# Reading a nanobody interface on a DUF2845 protein

The surface this nanobody covers runs from a short helix, across a loop, and onto strands where hydrophobic and charged side chains lie together. It belongs to a DUF2845 domain-containing protein from Xanthomonadaceae.

The target sequence, possibly one domain of the protein: MKNMLLGLGLALAIGSALAGETFRFDRGVVSVGDSVGALVQKAGRQPDRIVTLENSRGAAVGERWEYHLRDKQVNFTTKGGRITEIEEIR

The starting nanobody: EVQLVESGGGLVQPGGSLTLSCAASGFTFSSSLYAWYRQAPGKKRELVAGIYGPSDTYYMDSVKGRFTISRDNAKNSVYLQMNSLRAEDTAVYYCATLAYTIEGGLRVKRELWGQGTLVTVSS

Here is the predicted structure of the unmutated complex.
């Protein structure tokens, strides 16, 4: 199963945000569906910040793993230790 | 209030072994993510090994088969067993995790580092 552009953060973001299925770090490519362990290995470090995602009742429904890179930010939405969405923000 | 303290570094001969320990305090529960990094003089800090949850582990290629990361949630501790040590393993080793804080009413985790422990591998 492959998703093209997950687009959930589609175009409506305030800055320039690009949703995608993959992101390339120097150590390799991370894809939607990968484990968070694979993410950290490919990024070469832990994320700069993890934000708990909550529904309208305050229950945790996932996490946003944020990597603050020199010229952009890439966010990985994770649920159950797996990446469900990738979003680049310039 | 929230702290990571590394221990177990020292001088060891090539081929030898050391176990590094990292004790976490001030946490309300075990962190889901711990990692060991190292920084040799004049080099960038690099990820050595990490563990997510109970058993999702990862290693840099040059240490695979020689180093093992593990955790003990009851002691709120993480360990790095280092075997078959080589001169190029000489570095300050840092433990890191993501610690909870509140930012603007949101629950977030931010990177927290220990003070480092020196490992010297010398003949």
């Amino acid at each position: 199963m492959k998703n093209m552009l997950l687009g959930l953060g589609l175009a409506l973001a305030i800055g320039s945000a690009l949703a995608g299925e993959t992101f390339r770090f120097d150590r390799g490519v991370v894809s939607v569906g990968d484990s968070v362990g694979a993410l950290v290995q490919k990024a070469g470090r832990q994320p700069d910040r993890i934000v708990t995602l909550e529904n309208s009742r305050g229950a945790a429904v996932g996490e946003r793993w944020e990597y603050h890179l020199r010229d952009k930010q890439v966010n990985f939405t994770t649920k159950g230790g797996r990446i469900t969405e990738i979003e680049e923000i310039r | 209030e929230v702290q990571l303290v590394e221990s177990g570094g020292g001088l060891v001969q090539p081929g030898g072994s050391l176990t590094l320990s990292c004790a976490a305090s001030g946490f309300t529960f075990s962190s889901s993510l711990y990692a060991w990094y190292r920084q040799a003089p004049g080099k960038k800090r690099e990820l050595v090994a990490g563990i997510y949850g109970p058993s999702d582990t990862y290693y840099m290629d040059s240490v695979k088969g020689r180093f093992t990361i593990s955790r003990d949630n009851a002691k709120n501790s993480v360990y790095l067993q280092m075997n078959s040590l080589r001169a190029e393993d000489t570095a300050v080793y840092y433990c890191a995790t993501l610690a909870y804080t509140i930012e603007g009413g949101l629950r977030v985790k931010r990177e927290l580092w220990g003070q480092g422990t020196l490992v010297t591998v010398s003949s």

All structures and outcomes here are computed, with no affinity measurements behind them. Numbering is sequential along each chain and follows no antibody scheme.

The binder's CDR2 faces the helix, its CDR1 and framework meet the loop around target Gln46, and its CDR3 runs beside a strand. Each round is compared with the template, the best design so far.

## 1. A96F and K109M

How would A96F and K109M, both in CDR3, change the interaction? They are predicted to weaken it greatly, so the template stays.

Binder Lys109 pairs backbones with target Ile50 and forms a salt bridge with Glu63, which neutral methionine cannot make. Binder Ala96 only grazes target Gln46, and phenylalanine may not fit there. The variant has no reliable modelled pose, so both explanations are inferences.

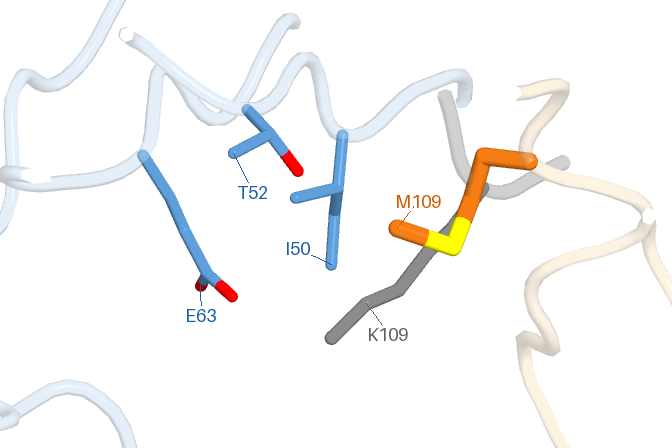
K109M beside target Ile50, Thr52 and Glu63, with the old side chain gray, the new one orange and target residues blue. Throughout, dashed lines are the polar contacts of just the one model drawn; a bond that most other predictions lack is treated as absent in the text.

## 2. L33R and I102R

Is L33R with I102R affinity-enhancing, affinity-reducing or neutral? The prediction is affinity-enhancing, and both changes enter the template.

In CDR1, Leu33 rests against target Gln46 and Trp65. Arginine keeps the Trp65 contact and reaches target Glu63 with its positive charge. Position 102 in CDR3 makes no lasting contact before or after. The new salt bridge may help, but neither change is tested alone.

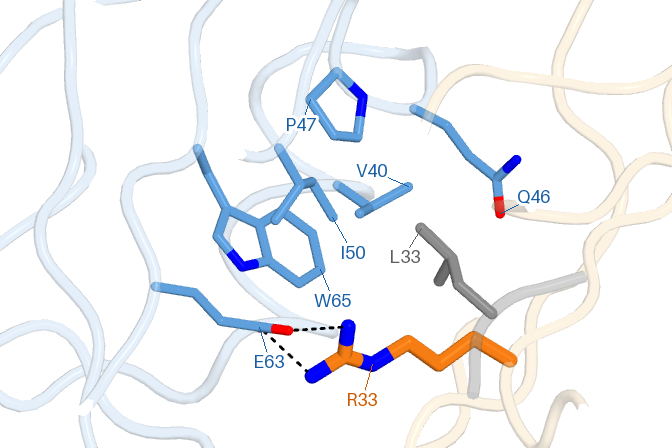
L33R among target Gln46, Glu63 and Trp65.

## 3. D56L and Y58H

Would a variant with D56L and Y58H in CDR2 bind less well than the template? Yes, far less well by prediction, and it is set aside.

Binder Asp56 hydrogen-bonds to target Ser35 and the Gly37 backbone, while binder Tyr58 leans on target Gln41. Leucine cannot make those hydrogen bonds, and histidine offers a smaller, more polar ring. Either might explain why no dependable pose emerges.

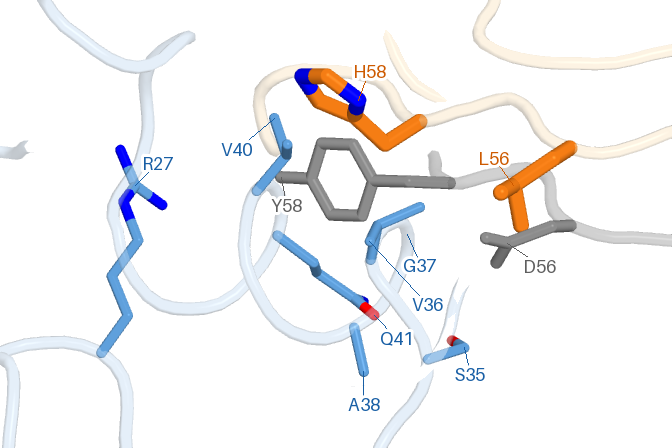
D56L and Y58H near target Ser35, Gly37, Val40 and Gln41.

## 4. A35T and R107F

With A35T and R107F, would the binder lose grip? Yes, its predicted grip loosens sharply, and neither change is kept.

Ala35 in CDR1 sits against target Gln46, where branched threonine may be crowded. Arg107 in CDR3 pairs backbones with target Thr52 and forms a salt bridge with Glu54, which phenylalanine cannot replace. With no trustworthy pose, the cause stays open.

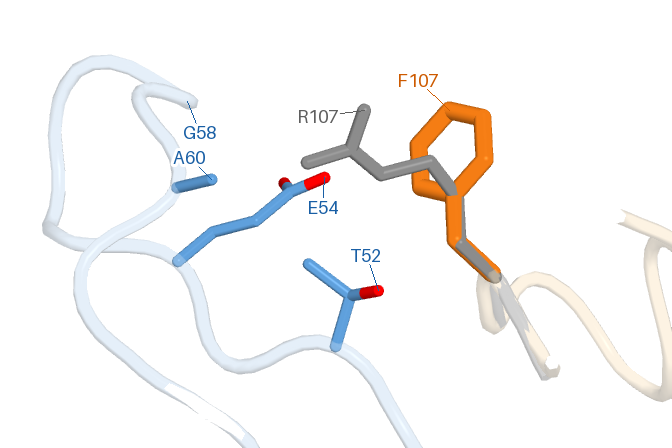
R107F near target Thr52 and Glu54.

## 5. Y58N and L98F

Suppose Y58N and L98F are introduced: what happens to binding? It is expected to weaken severely, so the template stands.

Asparagine removes the binder's ring beside target Gln41. In CDR3, Leu98 nestles among target Gln46, Pro47 and Ile50, where phenylalanine may be too bulky. The variant cannot be placed with confidence, so these remain possibilities.

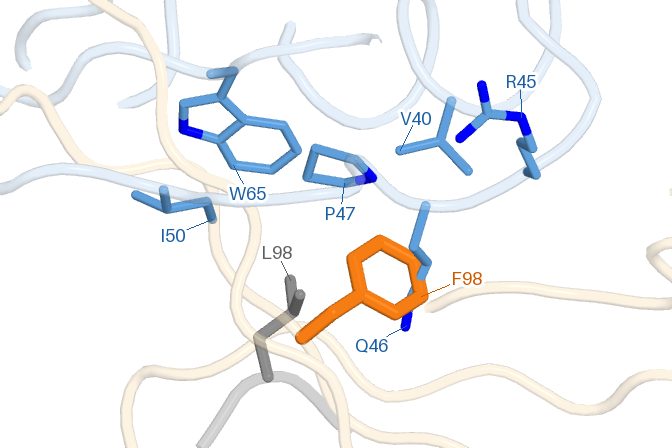
L98F near target Gln46, Pro47 and Ile50, with the variant laid onto the template's pose.

## 6. A35Y and V108L

How would A35Y and V108L alter the interaction? It becomes much weaker in the model, and both are dropped.

Tyrosine puts a large ring where binder Ala35 meets target Gln46, and leucine lengthens the CDR3 side chain lying on target Arg49. No convincing pose results. Together with round 4, this suggests that position 35 has little spare room.

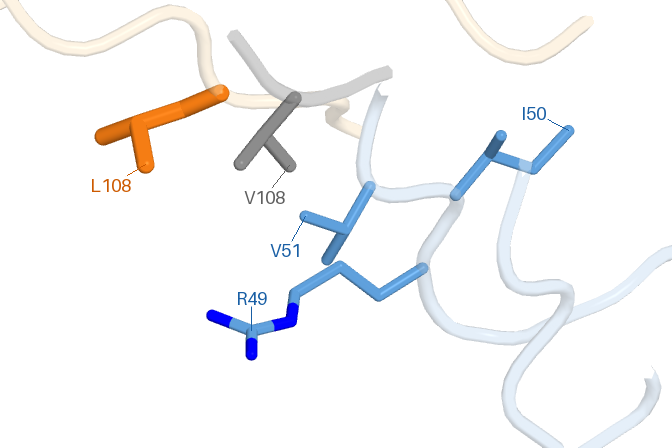
V108L beside target Arg49, Ile50 and Val51, with the variant laid onto the template's pose.

## 7. Y58F and L98P

Do Y58F and L98P enhance affinity, reduce it or leave it alone? They enhance predicted affinity, and both are carried forward.

Without the hydroxyl, binder Phe58 lies across target Gly37 and Val40 as well as Gln41, a helical patch suited to a nonpolar ring. Binder Pro98 touches less than leucine, keeping target Ile50, but may stiffen CDR3 usefully. Binder Tyr37 and Tyr52 also gain contact with target Gln46 and Trp65, respectively, and the backbone of binder Tyr59 hydrogen-bonds to target Gln41. The credit belongs to the pair.

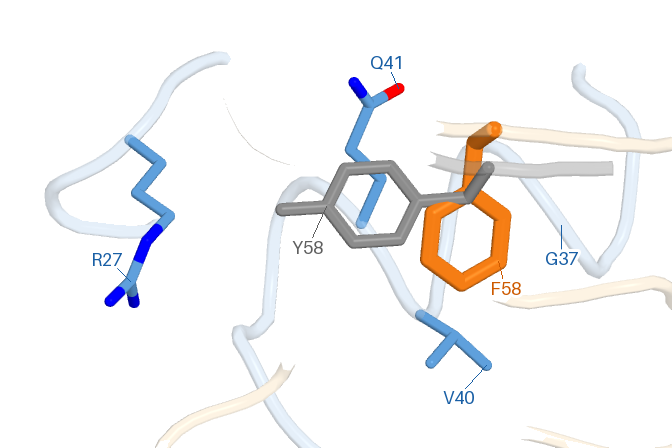
Y58F against target Gly37, Val40 and Gln41.

## 8. Y59A and R107Y

Would the variant with Y59A and R107Y bind less well? No, it is predicted to bind about as well, and the template is unchanged.

In CDR2, Ala59 loses the backbone hydrogen bond to target Gln41. Binder Tyr107 gives up the salt bridge with target Glu54 but retains its backbone bonds to Thr52. Neither lost interaction appears essential.

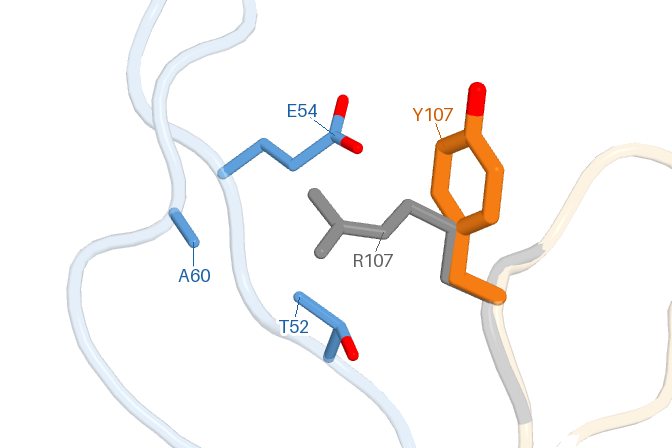
R107Y near target Thr52, Glu54 and Ala60.

## 9. R33L and Y100S

If R33L and Y100S are made, does the grip loosen? No, the computed grip tightens, and this variant becomes the template.

Binder Leu33 trades the salt bridge with target Glu63 for contact with Gln46, still resting on Trp65. Position 100 in CDR3 has no stable contact either way. Opposite changes at position 33 have now each accompanied a gain, so its contacts alone do not explain the results. The partner changes may act through loop shape, or the best residue may depend on its neighbours.

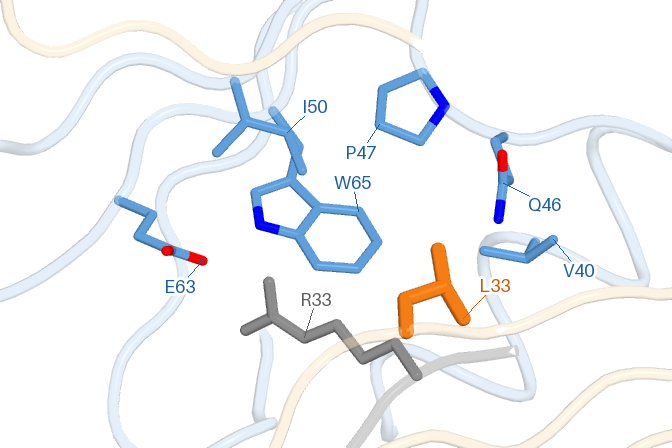
R33L among target Gln46, Glu63 and Trp65.

## 10. F58Y and E111P

Suppose the binder takes F58Y and E111P: how does binding respond? It is predicted to weaken, and neither change stays.

Binder Tyr58 keeps target Gly37 and Val40 but loses Gln41. In CDR3, Pro111 touches target Gln46 just as glutamate does. The hydroxyl may suit the helix less well, or proline may strain the loop.

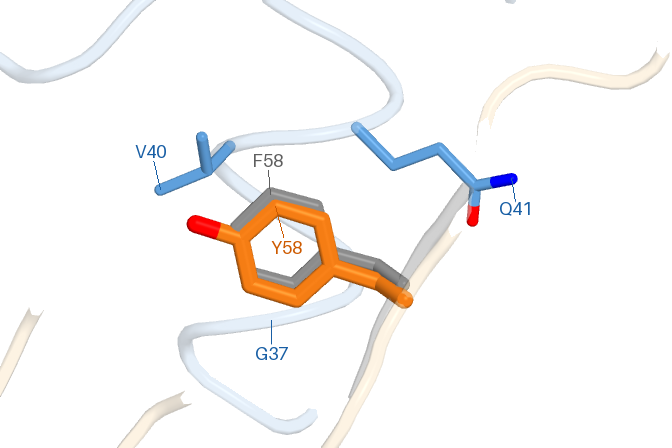
F58Y beside target Gly37, Val40 and Gln41.

## 11. A96N and E103Q

What would A96N and E103Q do to the interaction? They weaken it in the model, so the template holds.

Binder Asn96 still hydrogen-bonds to target Gln46, as alanine does through its backbone. In CDR3, Gln103 loses glutamate's salt bridge with target Arg49 and instead meets Thr52 and Leu53. This suggests a shifted loop whose new contacts may not repay the lost charge pair.

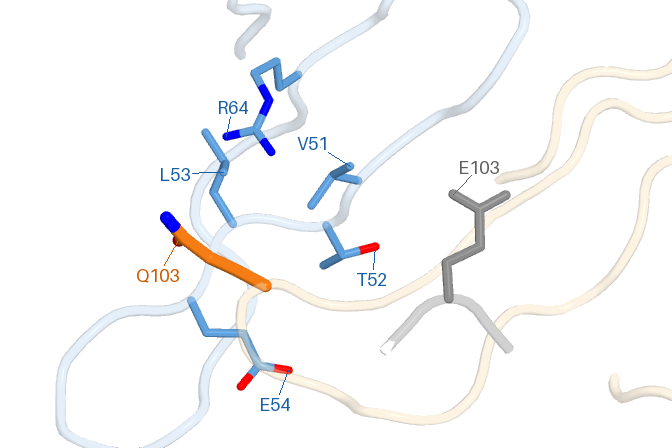
E103Q near target Thr52 and Leu53, with the template laid onto the variant's pose.

## 12. P98L and E111W

Is P98L with E111W enhancing, reducing or neutral for affinity? It is computed to be strongly reducing and is left behind.

Binder Leu98 keeps target Ile50 but loses Gln46. Binder Trp111 adds packing and a hydrogen bond at target Pro47, and binder Lys109 regains its salt bridge with target Glu63. Yet binder Leu33 and Tyr37 lose their packing against target Gln46 and Arg45, respectively. The added contacts may come at the cost of a good fit around the target loop.

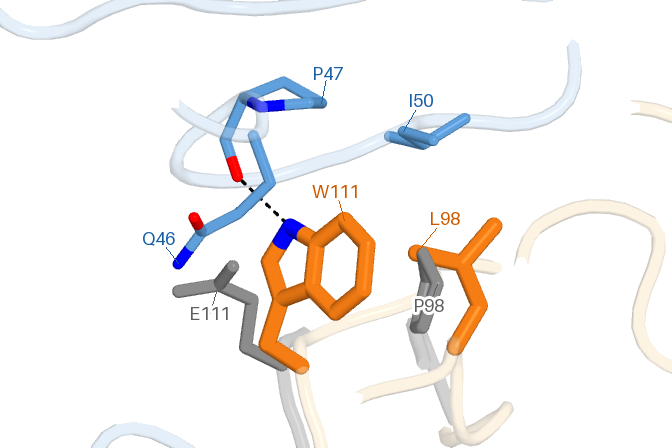
E111W and P98L near target Gln46, Pro47 and Ile50, with the template laid onto the variant's pose.

## 13. F58A and K109Y

Would F58A with K109Y bind less well than the template? Yes, predicted binding is much poorer, and the pair is dropped.

Binder Ala58 still touches target Val40 and Gln41 but no longer covers Gly37. Binder Tyr109 preserves the backbone bond to target Ile50 and adds packing there. The missing ring at position 58 is the likelier cause, though it is not isolated.

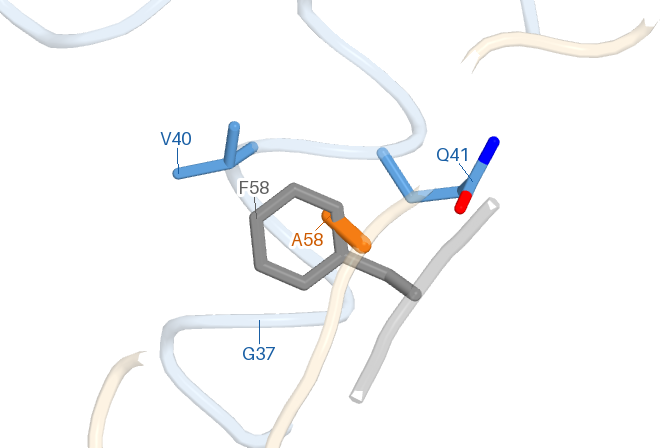
F58A beside target Gly37, Val40 and Gln41.

## 14. Y52A and Y59N

Would Y52A and Y59N, both in CDR2, cost the binder its grip? No, the modelled grip stays about the same, and the template is retained.

Binder Tyr52 spans target Val36, Trp65 and Gly81, whereas alanine reaches only Val36. The backbone of binder Asn59 hydrogen-bonds to target Gln41. Either the ring contributes little or that bond compensates.

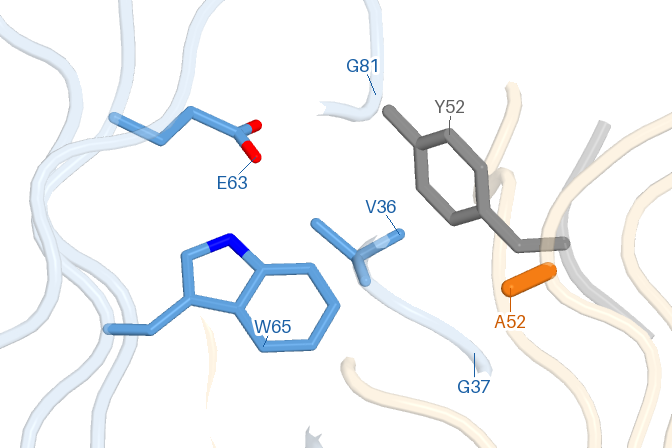
Y52A near target Val36, Trp65 and Gly81.

## 15. D56A and F58Y

Suppose D56A and F58Y go in: what becomes of binding? It is expected to fall steeply, so neither is adopted.

Binder Ala56 loses the hydrogen bond to the backbone of target Gly37, while binder Tyr58 keeps the ring's contacts. Framework packing against target Gln41 and Gln46 also thins. Aspartate suits the exposed backbone amides at the start of a helix, and with round 3 this points to Asp56 mattering.

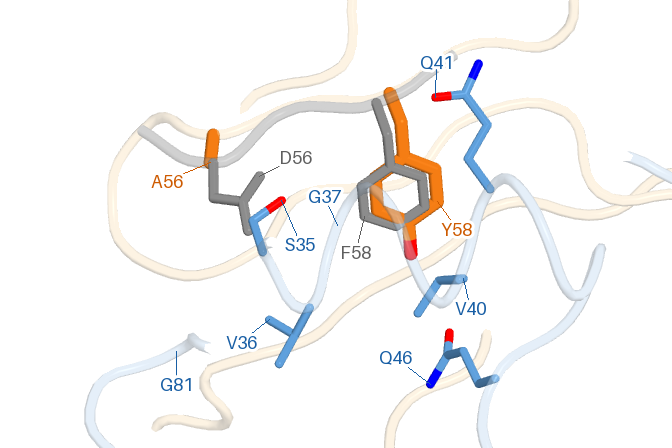
F58Y and D56A near target Ser35, Gly37, Val40 and Gln41.

## 16. R107F and R110G

How would R107F and R110G, both in CDR3, affect the interaction? Little change is predicted, and the template stays.

Binder Phe107 lets go of target Thr52 and Glu54. Binder Gly110 loses contact with target Arg49 but also removes a positive charge beside it. That relief may offset the losses, as may new contacts from binder Ser32 to target Glu63 and binder Leu33 to target Ile50. A35T now looks the likelier problem in round 4, although the template differs.

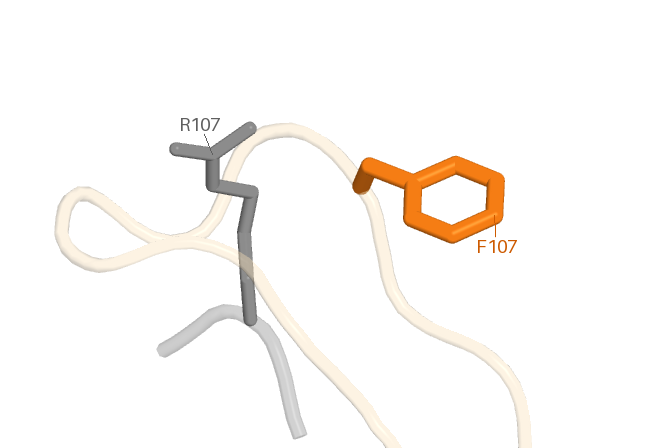
R107F with the template laid onto the variant's pose and no target residue near enough to draw.

## 17. Y34F and Y52D

Do Y34F and Y52D raise affinity, lower it or neither? They lower predicted affinity greatly and are discarded.

Position 34 in CDR1 only brushes target Gln46 with either ring. Binder Asp52 keeps just target Val36, as alanine does in round 14, so the missing ring seems insufficient to explain the drop. A negative charge beside a hydrophobic patch may be costly, though Y34F could matter within the binder.

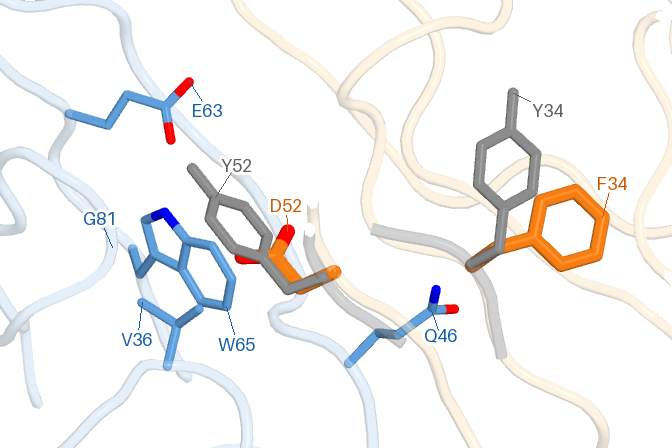
Y52D and Y34F near target Val36, Gln46, Glu63 and Trp65.

## 18. L33I and E111W

Would L33I with E111W bind less well? Yes, far less well by prediction, and the template remains.

Binder Ile33 keeps target Trp65 but loses Gln46, while binder Trp111 again reaches target Pro47. Despite some gains elsewhere, framework Tyr37 loses packing against target Arg45 and Gln46, and framework Leu47 leaves target Val40. The echo of round 12 suggests that tryptophan disturbs the binder's seating.

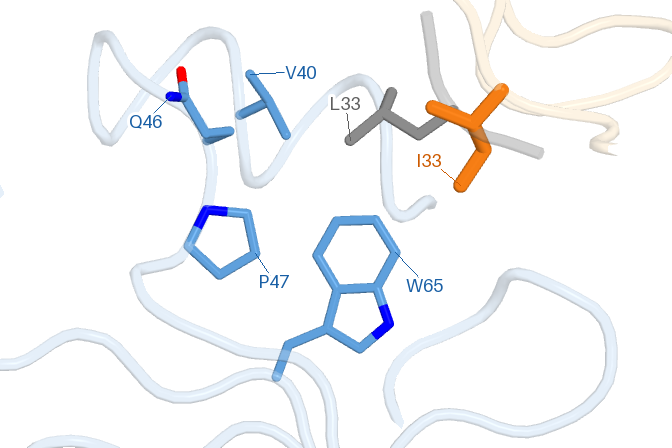
L33I near target Gln46 and Trp65.

## What the target wants

The best design is the template from round 9, predicted to bind far better than the start. It carries Y58F, L98P, Y100S and I102R.

Its sequence: EVQLVESGGGLVQPGGSLTLSCAASGFTFSSSLYAWYRQAPGKKRELVAGIYGPSDTFYMDSVKGRFTISRDNAKNSVYLQMNSLRAEDTAVYYCATPASTREGGLRVKRELWGQGTLVTVSS

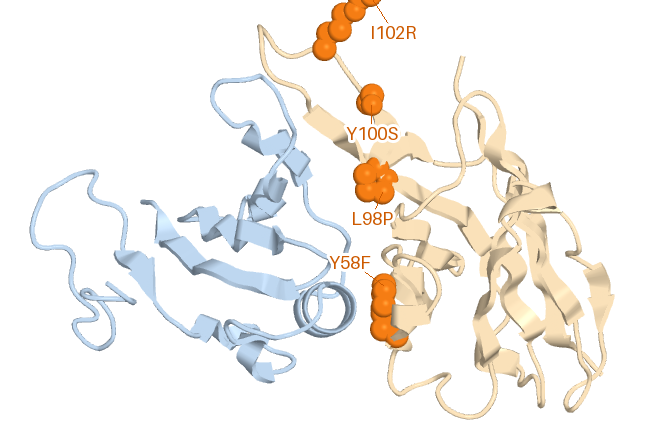
The final complex, with the target pale blue, the binder pale orange and side chains that differ from the start as orange spheres.

Because changes come in pairs, preferences at single positions are inferences. Against the target helix, the predictions favor a hydrogen-bond acceptor at binder position 56 and a nonpolar ring at 58, supported by framework Leu47 and Met60. Around target Gln46 and Ile50, they favor a close fit from the binder's Leu33, small Ala35 and Ala96, framework Tyr37 and compact Pro98. Along the strand, the favored design pairs backbones with the target and sets acidic binder Glu103 against target Arg49.

Binder positions 59, 107 and 110 appear tolerant, and 52 accepts alanine alongside Y59N. The predictions argue against added bulk at 35 or 96, a negative charge at 52, tryptophan at 111, and losing Asp56 or the ring at 58.